The binder covers a helical face of a KaiB domain protein from Stanieria, reaching across to the neighbouring strands and loops. Polar and charged side chains line much of this face, with hydrophobic ones toward the strands. The binder is a nanobody, numbered sequentially rather than by an antibody scheme.

Target sequence: MCIRYLLKLYVSGDTARTRKAIANLQEFCQQQLPEQTKIEIIDILKNPEIAEEKKILITPTLIKEFPLPQERIIGDLANREVVAFALNIQLKYPQSD

Starting nanobody: QVQLQESGGGLVQAGGSLRLSCAASGRTSGILRMGWYRQAPGKERELVATISSRGFTNYADSVRGRFTIARDNAKNTVYLQMNSLNPEDTAVYYCNALRWDGRSFRQYDYWGQGTQVTVSS

Predicted complex (target, then binder):
Amino acid sequence: MCIRYLLKLYVSGDTARTRKAIANLQEFCQQQLPEQTKIEIIDILKNPEIAEEKKILITPTLIKEFPLPQERIIGDLANREVVAFALNIQLKYPQSD
Amino acid sequence: QVQLQESGGGLVQAGGSLRLSCAASGRTSGILRMGWYRQAPGKERELVATISSRGFTNYADSVRGRFTIARDNAKNTVYLQMNSLNPEDTAVYYCNALRWDGRSFRQYDYWGQGTQVTVSS
């Protein structure tokens, strides 16, 4: 397994909004970065010091820690084109459908 | 805890078809996706196909157009229809489920025991 992306999703508890963001992120990564990602979910309610250190003001917030440069996006990650653009990830399309 | 029960493997002639099944039981409410991986002797395990709890599918390039993954929403069961099989598809096929656990705030992979698929020429 060759992990090339470290993605951290900052959330406020295990809510419906959190679960939607996780599902959206997992579907994006499976389509665009299959087998290349490590995804960590961080609850800022249990880790307020991390939220302050990372300047997390709104949740959900996704941060691509690797590869550099770091990029972040706020929201539930529902639009794949927006997520790819914000994280500087070039979208892939299936070649043979 | 999620338990995965696979079925449907076997020996088949090249050009033939097989249908694999995987039923999930236990704490299934947090499953984000299910899928199939395969491992041939001396090779790394590789992705074959996945389907998310919301129906989104992905396929490895090597099986696209030949294999179809489908989900039975009511039974927490996924199926892999494998058509136009060739000897390079010979492998142990493993069912996988990814589940979100809100208590630990972690995602966990669960694996079946594997089912052998052998394609003879």

All structures and binding effects here are model predictions, and experiments might show something different. Each mutant is compared with the template, the best design up to that point.

F56R, in CDR2, is predicted to bind much worse. The binder's F56 lies against the target's E27, Q31 and R80, and with arginine the model finds no reliable placement for the nanobody. Arginine could pair with E27, but it probably loses the ring's flat packing and brings like charge near R80.

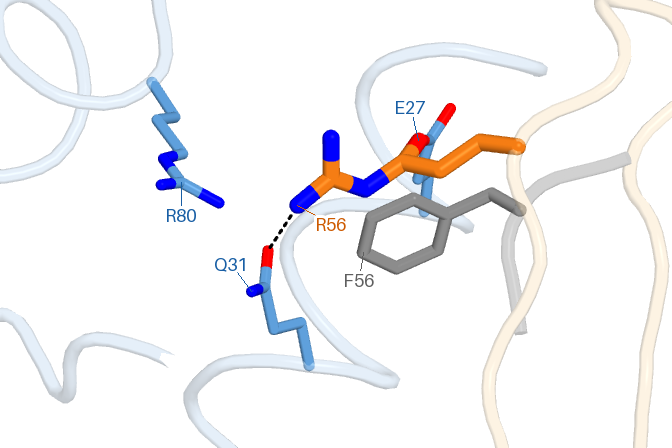
F56R beside the target's E27, Q31 and R80, with the old side chain gray, the new one orange and target residues blue. Here and below, any dashes link polar atoms that lie close in one sampled model; the text goes by what most predictions agree on, which may be fewer bonds.

F105L, in CDR3, is predicted to weaken binding sharply. The phenylalanine rests on the target's V11, G13, D14, I41 and D43, where strands meet a loop. Leucine leaves the complex uncertain, suggesting that a smaller hydrophobic group cannot cover this patch.

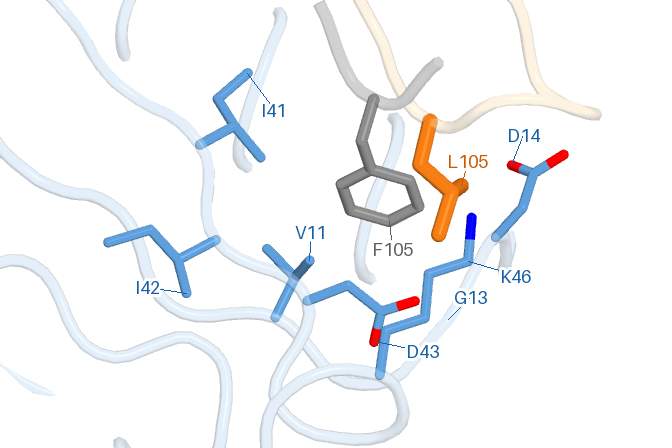
F105L with the target's V11, G13, D14, I41, I42, D43 and K46.

With R99V, also in CDR3, the nanobody is predicted to bind better. Neither side chain makes a lasting contact with the target. Elsewhere, the binder's N58 gains a hydrogen bond to the backbone of target Q30 and stops packing against Q31. The contacts do not clearly explain the gain, though valine may help support the loop. This mutant becomes the template.

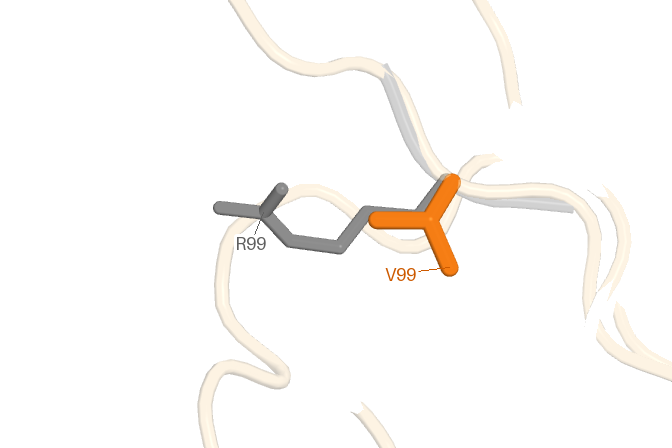
R99V, with no target residue close enough to draw.

F105Y is predicted to bind far worse. In the template, the ring covers its original patch and also the target's I42, but tyrosine gives no dependable arrangement. The only addition is a hydroxyl, which may lack room or a hydrogen-bond partner there.

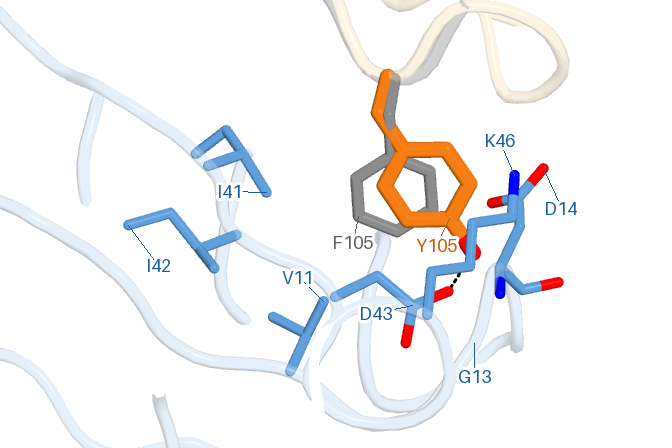
F105Y among the target's V11, G13, D14, I41, I42, D43 and K46.

A large loss of binding is predicted for S52D in CDR2. The serine sits against the target's E27 and hydrogen bonds to it. Aspartate would replace that donor with a negative charge beside another, a likely reason the docking becomes uncertain.

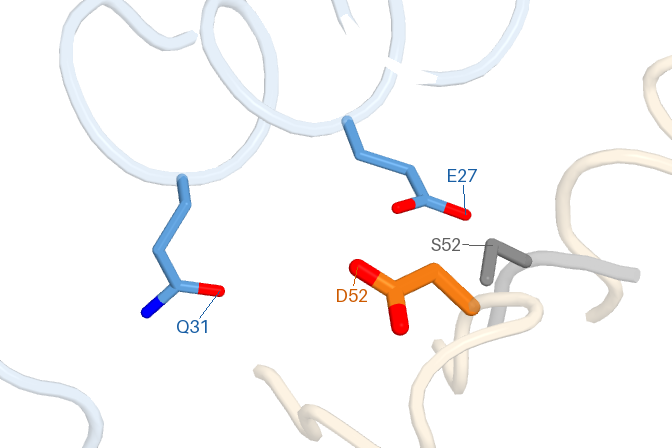
S52D near the target's E27 and Q31.

R54D, in the same loop, is predicted to weaken binding greatly. The arginine touches the target's A23, hydrogen bonds to N24 and forms a salt bridge with E27. No convincing complex emerges with aspartate, which is shorter and would be expected to repel E27.

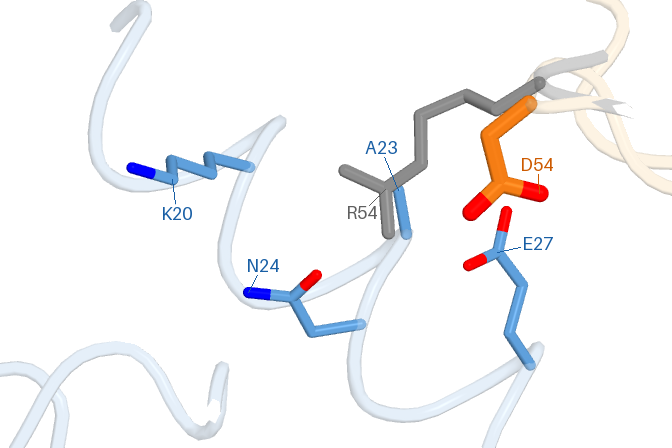
R54D laid onto the earlier design's pose, with the target's K20, A23, N24 and E27.

Together, L32M, S52A and F105L are predicted to bind much worse. In the template, L32 of CDR1 contacts the target's I22, S52 bonds to E27 and F105 covers the strand patch. The mutant has no settled position. F105L was already damaging alone, so little can be concluded about the other edits.

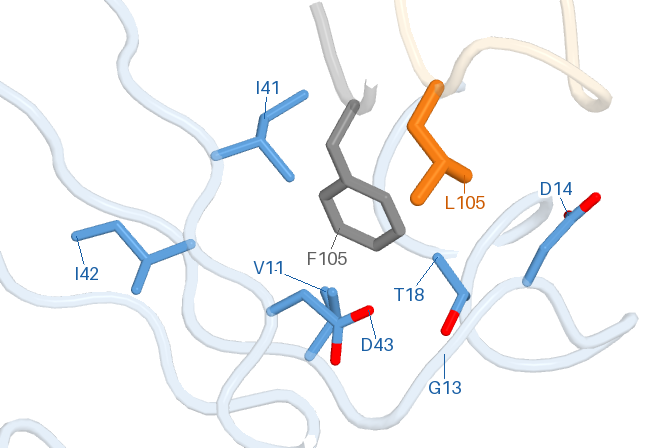
F105L in the combined mutant, with the target's V11, G13, D14, T18, I41, I42 and D43.

R54Y is also predicted to weaken binding severely, and the model cannot place it reliably. Tyrosine can pack and donate a hydrogen bond, but cannot replace the salt bridge to the target's E27. Taken with R54D, this suggests that the position needs arginine's positive charge and reach.

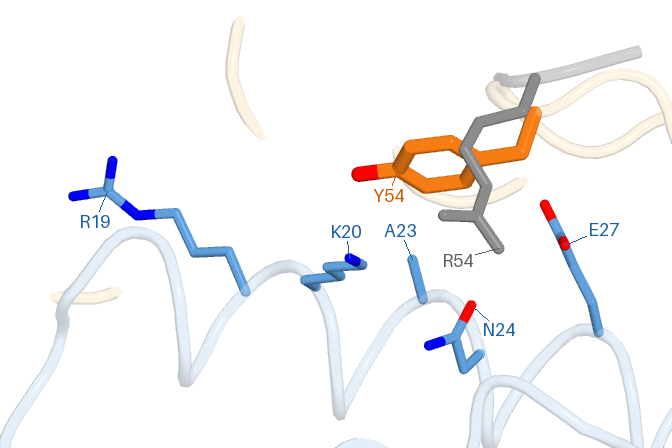
R54Y laid onto the earlier design's pose, with the target's R19, K20, A23, N24 and E27.

W100L, in CDR3, leaves predicted binding about the same. Tryptophan hydrogen bonds to the target's D14 and lies against D14, I22 and I41, whereas leucine keeps only I22. Meanwhile, the binder's R103 backbone bonds to target K46, F105 extends to target T18 and I22, and L98 loses contact with target Q26. The gains may offset the losses, so tryptophan appears replaceable. The template keeps W100.

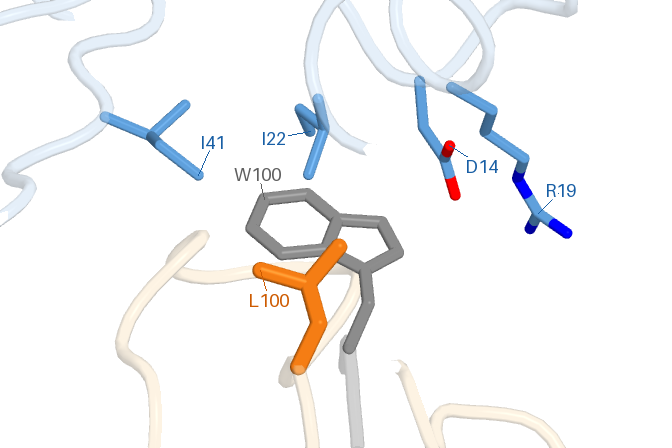
W100L with the target's D14, R19, I22 and I41.

The combination of T50N, T57H and F105Y is predicted to bind far worse, with no trustworthy docking. In the template's CDR2, T50 hydrogen bonds to the target's Q30, while T57 has no stable contact. Changing the F105 ring to tyrosine could account for the result, as it was harmful by itself.

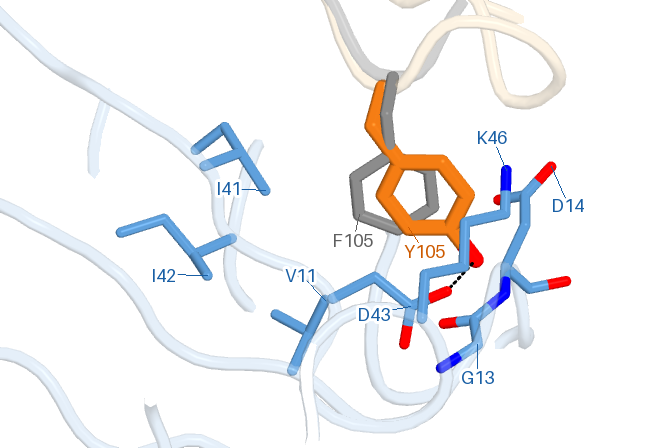
F105Y in the combined mutant, with the target's V11, G13, D14, I41, I42, D43 and K46.

For L98D, in CDR3, the prediction is much weaker binding and an unresolved complex. The leucine rests against the target's Q26. Since W100L lost that contact without evident cost, the likelier problem is placing a charge in a sheltered spot or disturbing the loop.

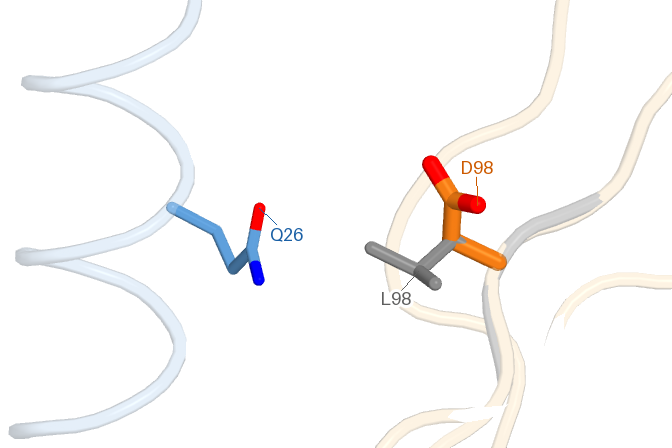
L98D laid onto the earlier design's pose, beside the target's Q26.

F105V is predicted to bind much worse. Valine gives up the ring's broad coverage, instead touching the target's E40 and making a backbone-to-backbone hydrogen bond with I41. The binder's W100 gains contact with target T18, and Q107 bonds to the backbone of target I39. However, framework Y37 loses its hydrogen bond and packing with target E35, and N58 loses its bond to target Q30. The nanobody seems to shift at the expense of distant contacts.

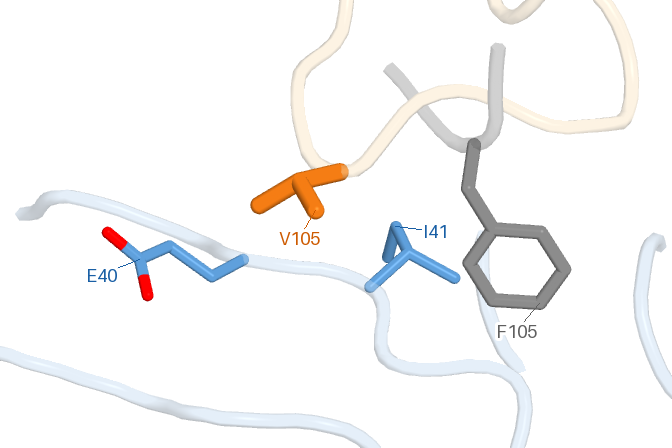
F105V with the target's E40 and I41, the old binder laid onto the new pose.

T57F, Y59I and G102N together are predicted to weaken binding greatly, leaving the nanobody's position in doubt. T57 and Y59 in CDR2 have no persistent target contacts, and G102 in CDR3 only grazes the target's D14. Those contacts explain little, and no single edit can be blamed.

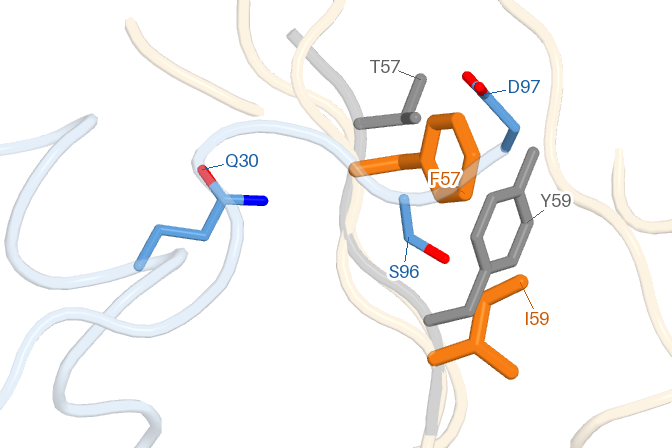
T57F and Y59I with the target's Q30, S96 and D97.

With F105S, predicted binding is far worse. Serine loses the ring's packing and makes only a backbone-to-backbone hydrogen bond with the target's I41. The binder's W100 gains target T18, but Y37 again separates from target E35, and R54 from target A23. As with valine, a backbone bond appears a poor substitute for the ring.

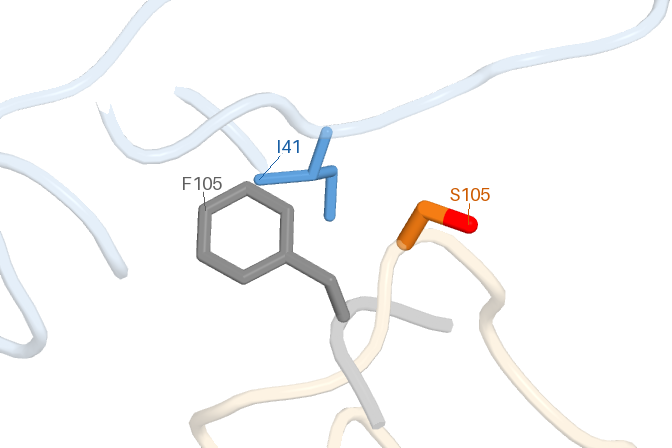
F105S with the target's I41, the old binder laid onto the new pose.

G102R is predicted to bind much worse and yields no credible complex. Glycine only brushes the target's D14, so lost contact is an unlikely cause. The loop may need glycine's flexibility or small size, which would also fit the mutant containing G102N.

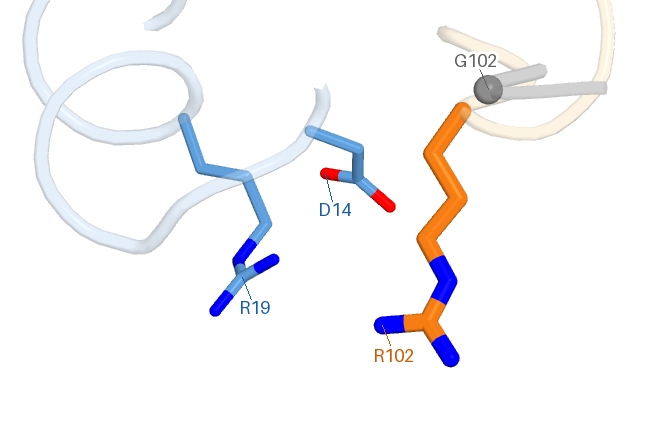
G102R near the target's D14 and R19.

L32T, Y59F and W100F together are predicted to strengthen binding. T32 trades leucine's contact with the target's I22 for a hydrogen bond to Q26. F59 meets the target's terminal D97, where tyrosine had no lasting contact. F100 gives up target D14, keeps I22 and I41, and adds R19. Elsewhere, framework R64 forms a salt bridge with target D97, the R103 backbone bonds to target K46, and Q107 bonds to the backbone of target I39. The binder's R33 loses its hydrogen bond to target Q26, and L98 its packing there. The wider interface may explain the gain, but no edit can be credited alone. All three are kept.

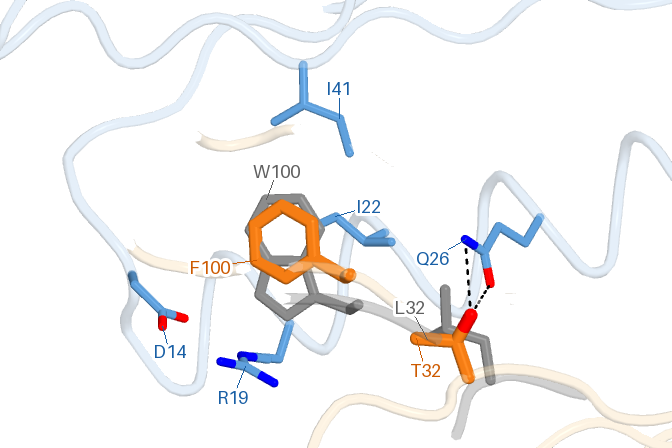
W100F and L32T with the target's D14, R19, I22, Q26 and I41.

This mutant is the best design overall, carrying L32T, Y59F, R99V and W100F. It is predicted to bind far better than the starting nanobody, and its interface is modelled with confidence.

Final sequence: QVQLQESGGGLVQAGGSLRLSCAASGRTSGITRMGWYRQAPGKERELVATISSRGFTNFADSVRGRFTIARDNAKNTVYLQMNSLNPEDTAVYYCNALVFDGRSFRQYDYWGQGTQVTVSS

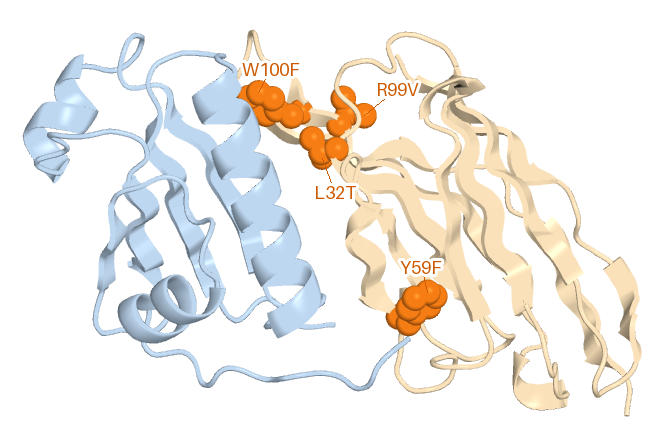
The final complex, with the target pale blue, the binder pale orange and side chains that differ from the start as orange spheres.

Against this target, the predictions favor phenylalanine at binder position 105, covering the patch around the target's V11 and I41. Leucine, tyrosine, valine and serine all fare much worse there. Around the target's E27, they favor a small hydrogen-bond donor at binder position 52, arginine at 54 and an aromatic ring at 56. The best design also keeps polar partners for the target's Q26, Q30 and E35, including the binder's R33, Y37, T50 and Q107.

Binder position 100 accepts different hydrophobic side chains against the target's I22, and valine is preferred to arginine at 99. T32 and F59 are supported only in combination with F100. The predictions argue against acidic side chains at binder positions 52, 54 and 98, and against arginine at 56 or in place of G102.